Side-chain swaps in a minibinder against a MarR family transcriptional regulator

Target, a MarR family transcriptional regulator: MTNPAPPSTPGFGTRLRRLIDRLDRDVQTLYREAGVRFEPRWYAVFVSLRDHGPATVGELAQRLDVTHAAVSQVRAALLSAGLIETRPDPRDGRRHTLVLSPEGEATAQRLQPLWDAINAATAGILASEAPGLLQGLDDLAAALDRQPLKTRVASLL

Starting binder: SRVKFTFDEKINLRSIARVLRAKAKLGKLEAKIVSGLLLGAETILKSVKSKKAEKVVAEIEKLRDALAKNPNEDKKIVAAAIEKISSGIEKLL

Structure prediction before any mutation:
Amino acid sequence: MTNPAPPSTPGFGTRLRRLIDRLDRDVQTLYREAGVRFEPRWYAVFVSLRDHGPATVGELAQRLDVTHAAVSQVRAALLSAGLIETRPDPRDGRRHTLVLSPEGEATAQRLQPLWDAINAATAGILASEAPGLLQGLDDLAAALDRQPLKTRVASLL
Amino acid sequence: SRVKFTFDEKINLRSIARVLRAKAKLGKLEAKIVSGLLLGAETILKSVKSKKAEKVVAEIEKLRDALAKNPNEDKKIVAAAIEKISSGIEKLL
């Protein structure tokens, strides 16, 4: 199967990656200008812990619908930055619960107005410029849930 | 039957409500900025089927229409509408 688009038209995956990279660079600039050491990829894990309470890596992966490996990478970065701590579960010493540190709590309070502005601006752009985009992404995700890309590709081979 | 907001929808609605209130408190109620925030909230709120959400959407549409007709609307009137809308959003969450 050949790519139907000419080389001058980036494919679906390339467009998504390019857009994510652009948004992340803009958000990183906002963190740098605010004088706060924070990364766009930390947000979901960090805010989940702040808003929904302490959790294991597995619980975060389930809450956020991401892989354990993805959560574990963010965990390591947040620990290194001093923004979270681990606590052993008293009833199962092999389980470790992640919580915001006191520095993490202070950072969340400091960043909340910036996060609110970013979230509101993004919602506004989507509403005015791309009102069908989120529905399209949800439809694609649902289709992949019903039949994974792997299976769909295998049918064509 | 009631449709719940996703995690991201709740975050975005809460963020919009906070930004609107902050702007009202500071008297920074530029019609273009307020209308954009309101459109963002309206779009999310229209995705659910709830009479409470419809009531908030109606208040948003009313303010958006007013600002479209008079971008220099009385700031006290705009601030009061914002408080009603933000409170309505928070009660849905």
């Amino acid at each position: 199967m050949t790519n139907p688009a000419p080389p001058s038209t980036p494919g679906f995956g390339t467009r998504l990656r390019r857009l994510i990279d652009r948004l992340d660079r803009d958000v990183q600039t906002l963190y740098r200008e605010a004088g706060v050491r924070f990364e766009p990829r930390w947000y979901a894990v960090f805010v989940s812990l702040r808003d929904h309470g302490p959790a294991t890596v597995g619980e975060l992966a389930q809450r956020l619908d991401v892989t354990h490996a993805a959560v574990s990478q963010v965990r390591a970065a947040l620990l290194s930055a001093g923004l979270i701590e681990t606590r052993p579960d008293p009833r199962d010493g092999r389980r470790h619960t992640l919580v915001l540190s006191p520095e993490g709590e202070a950072t969340a309070q400091r960043l909340q107005p910036l996060w609110d502005a970013i979230n509101a601006a993004t919602a506004g752009i989507l509403a005015s410029e791309a009102p069908g985009l989120l529905q399209g992404l949800d439809d694609l995700a649902a289709a992949l849930d019903r039949q994974p890309l792997k299976t769909r590709v295998a049918s064509l081979l | 039957s009631r449709v719940k907001f996703t995690f991201d929808e709740k975050i975005n609605l809460r963020s919009i409500a906070r930004v609107l209130r902050a702007k009202a408190k500071l008297g920074k109620l530029e019609a273009k900025i307020v209308s954009g925030l309101l459109l963002g909230a309206e779009t999310i709120l229209k995705s659910v089927k709830s009479k409470k959400a419809e009531k908030v959407v109606a208040e948003i549409e009313k303010l958006r229409d007013a600002l479209a007709k008079n971008p220099n609307e009385d700031k006290k009137i705009v601030a009061a509408a914002i408080e009603k809308i933000s409170s309505g959003i928070e009660k849905l969450l």

All structures and outcomes here are model predictions, and none has been checked by experiment.

1. In the binder's second helix, Gly36 grazes target Gly124, Leu37 grazes target Ala120, and Leu39 rests on target Ala127 and Ser128. What does G36T/L37F/L39I do? Prediction: Binding is much weaker, and the starting binder remains the working design. The mutant cannot be placed reliably on the target. Added bulk or branching may disturb the helix's fit, but the swaps cannot be judged separately here.

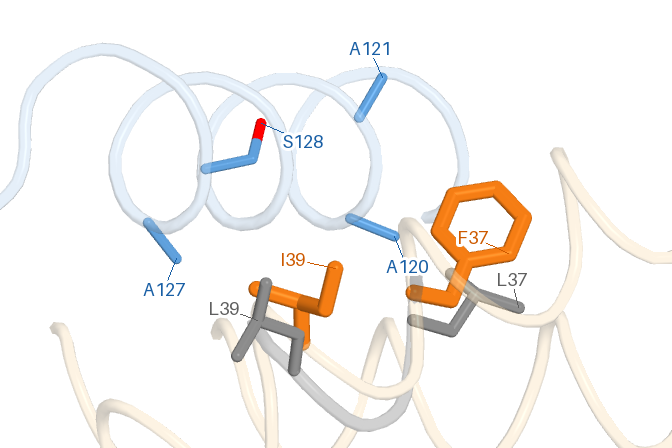
L39I and L37F near target Ala120, Ala121, Ala127 and Ser128, with old side chains gray, new ones orange and target residues blue. Only one of the repeated predictions is pictured each time, with dashes for its possible hydrogen bonds; only those that persist from model to model count as bonds in the text.

2. Binder Leu37 only brushes target Ala120. How does L37F fare alone? Prediction: It ranks about the same and is not kept. Phe37 and binder Val19 both settle against Ala120, to no clear benefit. The ring is tolerated, so it alone does not explain the first mutant.

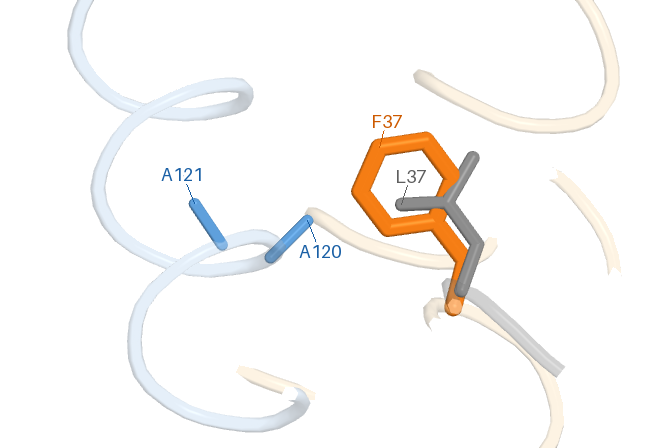
L37F beside target Ala120 and Ala121.

3. Ser15, in the binder's first helix, nestles against target Asp116 and Asn119 and hydrogen-bonds to both. What follows from S15E? Prediction: Binding is far weaker, so Ser15 stays. No dependable complex emerges. Glutamate probably crowds a site suited to a small hydroxyl, while bringing negative charge next to Asp116.

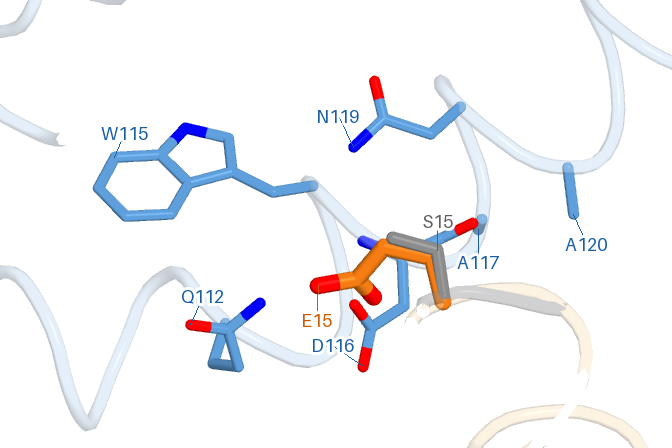
S15E laid onto the earlier design's pose, near target Trp115, Asp116, Asn119 and Ala120.

4. Binder Arg18, a turn further along, lies against target Gln112 and forms a salt bridge with target Asp116. What is the effect of R18Q? Prediction: The mutant ranks far worse and is dropped. Its position on the target is uncertain. Shorter, neutral glutamine cannot make the salt bridge, which likely contributes to the loss.

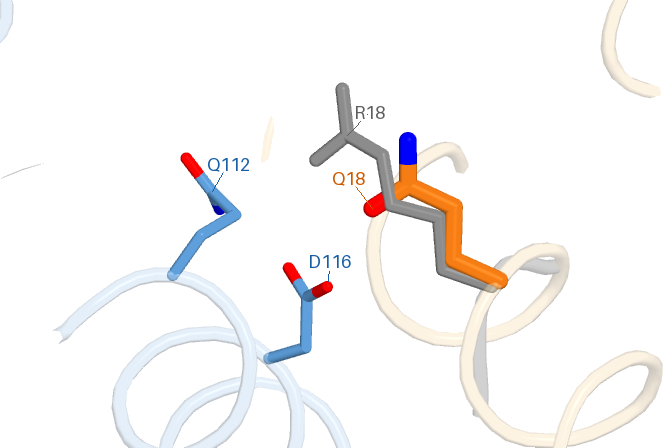
R18Q laid onto the earlier design's pose, with target Gln112 and Asp116.

5. Ala22, in the binder's first helix, has no lasting target contact, and Gly36 skims target Gly124. How does A22M/G36N compare? Prediction: Binding is stronger, and this becomes the working design. Asn36 sits against Gly124, while Met22 makes no consistent contact. Asparagine may fill the space over a target residue that lacks a side chain, though methionine could also help by steadying the binder.

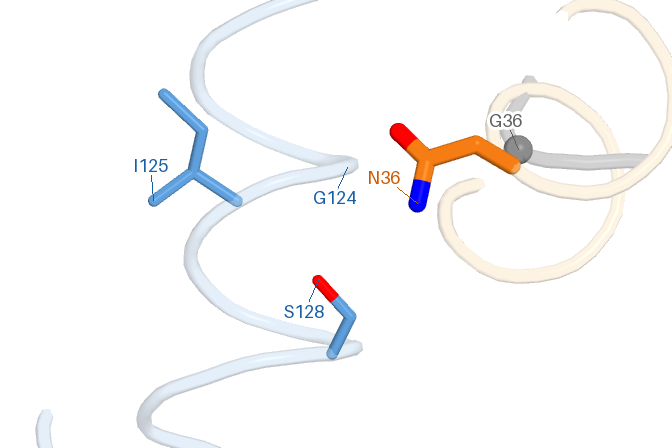
G36N near target Gly124, Ile125 and Ser128.

6. Binder Ser15 hydrogen-bonds to target Asp116 and Asn119, Ile16 covers target Ala120, and Asn36 meets target Gly124. What comes of S15G/I16E/N36Q? Prediction: It ranks much worse and is discarded. The model finds no convincing placement. Losing the hydroxyl, putting a charge against alanine and lengthening the amide are all plausible causes.

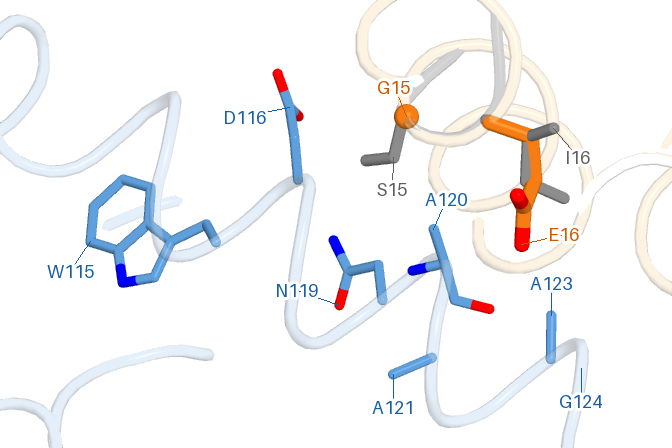
S15G and I16E laid onto the earlier design's pose, near target Asp116, Asn119, Ala120 and Ala123.

7. Binder Leu39 rests on target Ala127 and Ser128, while neighboring Gly40 lightly touches target Ala123, Gly124 and Ala127. What happens with L39F/G40F? Prediction: Binding is much weaker, and the working design stands. The mutant has no reliable binding position. The helices seem to approach closely here, perhaps leaving too little room for these rings.

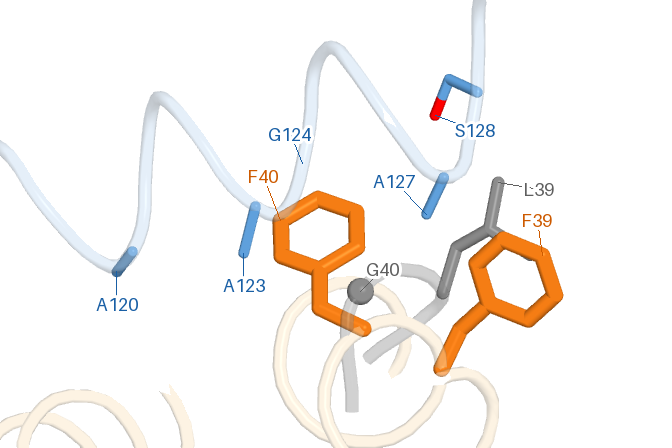
G40F and L39F facing target Ala123, Gly124, Ala127 and Ser128.

8. The same binder pair, Leu39 and Gly40, faces the small target residues from Ala123 to Ser128. What about the polar swaps L39E/G40Q? Prediction: This mutant ranks far worse and is set aside. Its placement is also unresolved. A mostly nonpolar patch offers little to a charge or an amide, and glutamine, like phenylalanine, needs much more room than glycine.

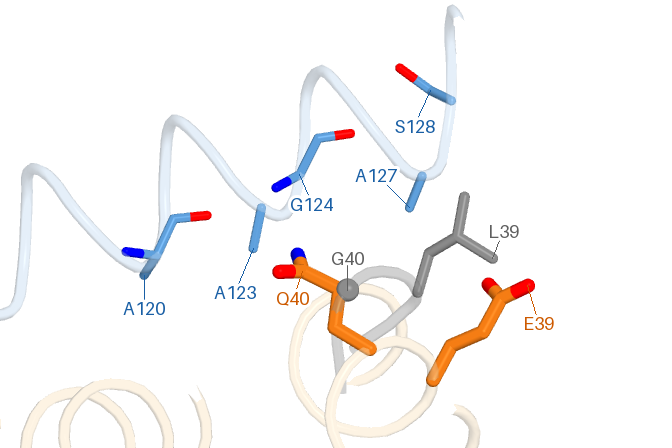
G40Q and L39E facing target Ala123, Gly124, Ala127 and Ser128.

9. Binder Arg18 pairs with target Asp116, Asn36 lies on target Gly124, and Thr43, in the second helix, contacts target Ala127. How does R18E/N36D/T43M perform? Prediction: Binding is weaker, so none of these swaps is kept. Glu18 still touches Asp116 but has no salt bridge, Asp36 loosens on Gly124, and Met43 reaches target Pro131 as well as Ala127. Like charges at 18 and 116 probably cost something. Yet the complex holds, and the contacts do not explain why this setback is milder than R18Q.

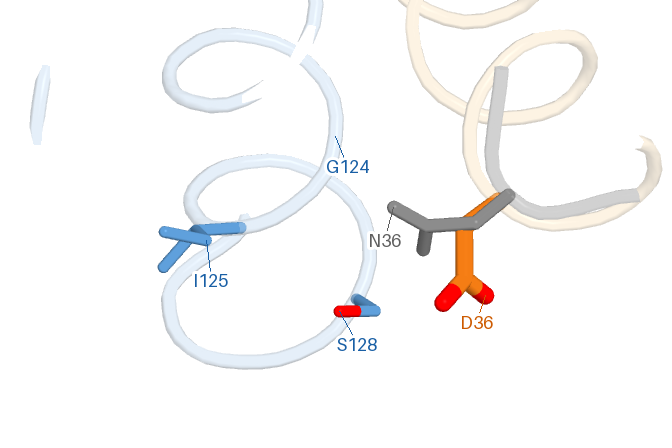
N36D near target Gly124, Ile125 and Ser128.

10. Asn12, in the binder's first helix, makes glancing contact with target Asn119. What does N12M change? Prediction: The ranking is essentially level, and Asn12 stays. Met12 leans on target Ala123, a reasonable nonpolar pairing that seems to add little.

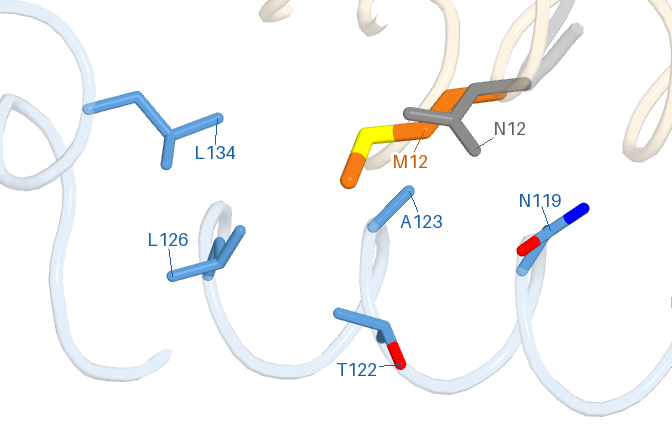
N12M near target Asn119, Thr122 and Ala123.

11. Binder Asn12 brushes target Asn119, Ser15 hydrogen-bonds to Asn119 and Asp116, and Arg18 forms its salt bridge with Asp116. What results from N12S/S15A/R18K? Prediction: Binding is far weaker, and the mutant is dropped. Ser12 skims Asn119 and target Ala123, and Lys18 preserves the salt bridge. Ala15 still touches Asp116 and Asn119 but cannot hydrogen-bond through its side chain. The missing hydroxyl is a likely cause, although the other swaps may share responsibility.

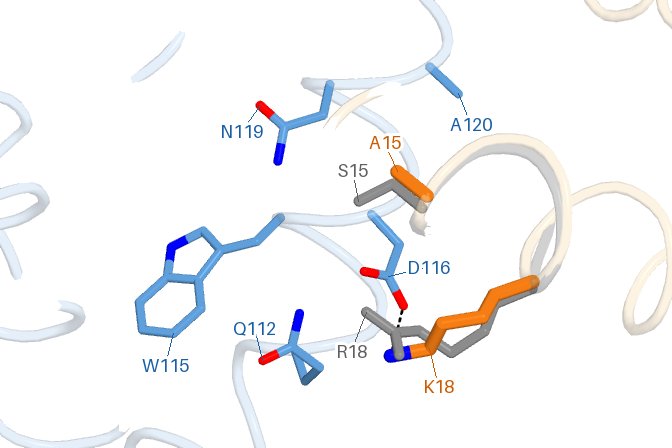
S15A and R18K near target Gln112, Asp116 and Asn119.

12. Binder Leu39 lies across target Ala127 and Ser128. Where does L39Y leave the design? Prediction: It ranks worse, so leucine is retained. Tyr39 touches the same residues, but binder Asn36 loses contact with target Gly124. The larger ring may nudge the second helix out of its close fit.

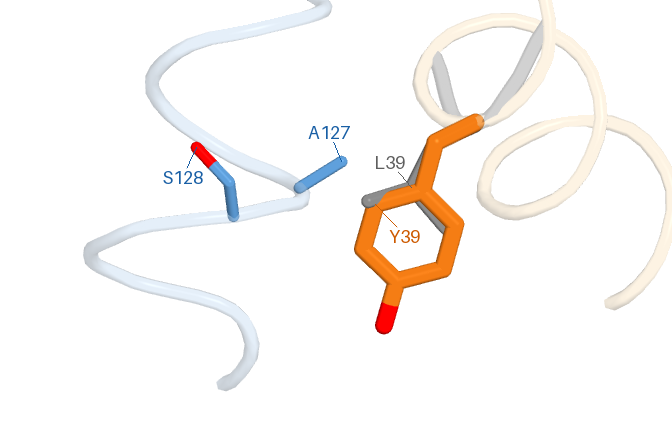
L39Y against target Ala127 and Ser128.

13. Binder Leu37 still has only a faint contact with target Ala120. What does L37I do? Prediction: Binding is stronger, and the swap joins the working design. Ile37 has no persistent target contact, so its contacts do not explain the gain. Since phenylalanine touched Ala120 more without helping, the benefit may come from packing within the binder.

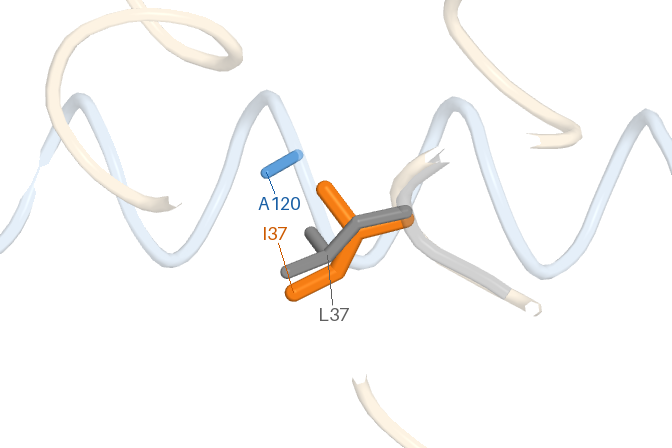
L37I with target Ala120.

14. Binder Asn12 grazes target Asn119, while Lys52, in the third helix, has no regular target contact. How does N12M/K52D rank? Prediction: About the same, leaving the working design unchanged. Met12 lies against target Asn119 and Ala123, and Asp52 stays clear of the interface. Again, extra contact at position 12 brings no evident gain.

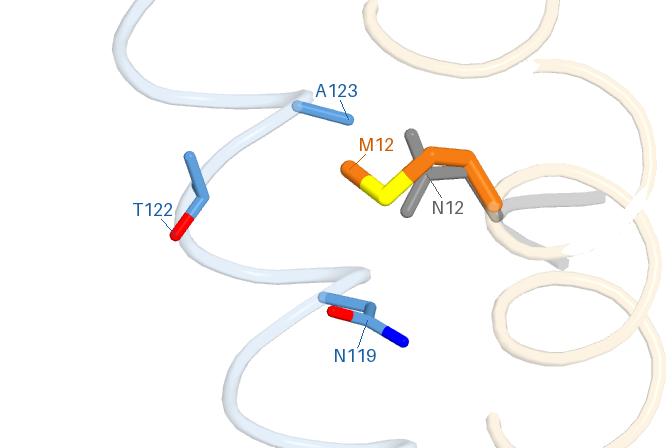
N12M near target Asn119, Thr122 and Ala123.

15. Binder Asn12 skims target Asn119, Ile16 sits on target Ala120, and Gly40 brushes target Ala123, Gly124 and Ala127. What is the outcome of N12A/I16L/G40A? Prediction: Binding is much weaker, and the swaps are not adopted. Ala12 loses contact, Leu16 stays on Ala120, Ala40 presses on Ala123, and binder Thr43 picks up Ala127. Binder Asn36 comes away from Gly124, losing the hydrogen bonds it makes in the working design to that residue's backbone and to target Ser128. Even a methyl at 40 may pry the helices apart, though this swap is not isolated.

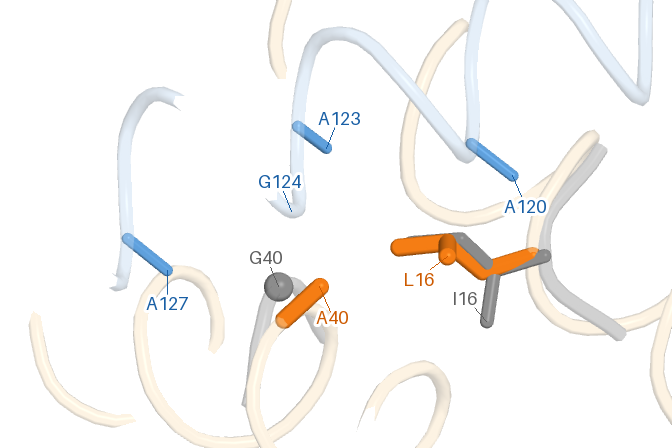
G40A and I16L near target Ala120, Ala123, Gly124 and Ala127.

16. Binder Phe7, in the first helix, rests against target His52, while the loop residues Val3 and Glu30 have no stable target contact. What happens with V3P/F7Y/E30D? Prediction: The mutant ranks better and becomes the working design. Tyr7 keeps the His52 contact and also meets target Asp51, forming a hydrogen bond, while Pro3 and Asp30 remain off the interface. The added hydroxyl is the most visible explanation, but the loop swaps could contribute.

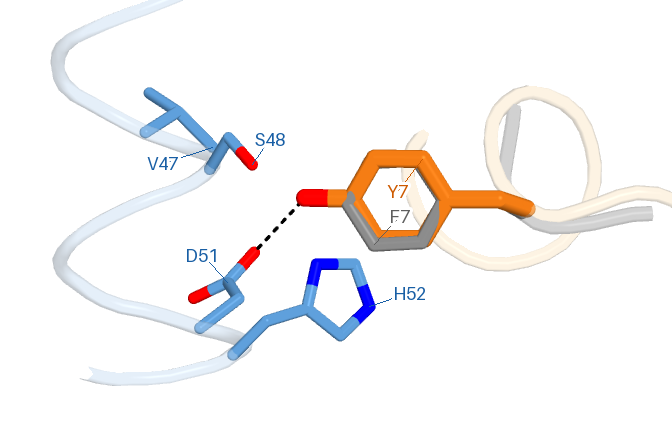
F7Y near target Val47, Ser48, Asp51 and His52.

The best design overall carries V3P/F7Y/A22M/E30D/G36N/L37I. It ranks far better than the start, and its interface is predicted with confidence.

Final binder: SRPKFTYDEKINLRSIARVLRMKAKLGKLDAKIVSNILLGAETILKSVKSKKAEKVVAEIEKLRDALAKNPNEDKKIVAAAIEKISSGIEKLL

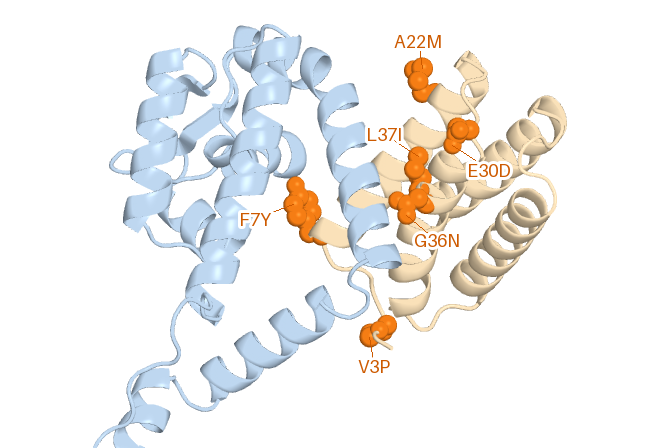
The whole final complex, with the target pale blue, the binder pale orange and side chains that differ from the start as orange spheres.

For this target, the predictions favor a binder that fits closely along the helix running from Gln112 to Ser128. At its polar end, they favor a small hydroxyl at binder position 15 for target Asp116 and Asn119, and arginine at 18 for Asp116 and Gln112. Nonpolar Ile16 and Val19 of the binder cover target Ala120. Further along, the favored binder residues are asparagine at 36, hydrogen-bonding to the target's Gly124 backbone and Ser128, leucine at 39 over Ala127 and Ser128, and glycine at 40. Binder Tyr7 offers a ring and hydroxyl to target His52 and Asp51, and isoleucine is preferred at binder position 37, apparently for indirect reasons. The support for Tyr7, Ile16, Asn36 and Gly40 comes only from combined swaps, and Val19 was never varied.

The predictions argue against acidic side chains facing target Asp116, removing the binder's Ser15 hydroxyl or Arg18 charge, and adding bulk at binder positions 39 and 40. More contact is not enough in itself, as the binder's Met12 and Phe37 both add some without improving predicted binding.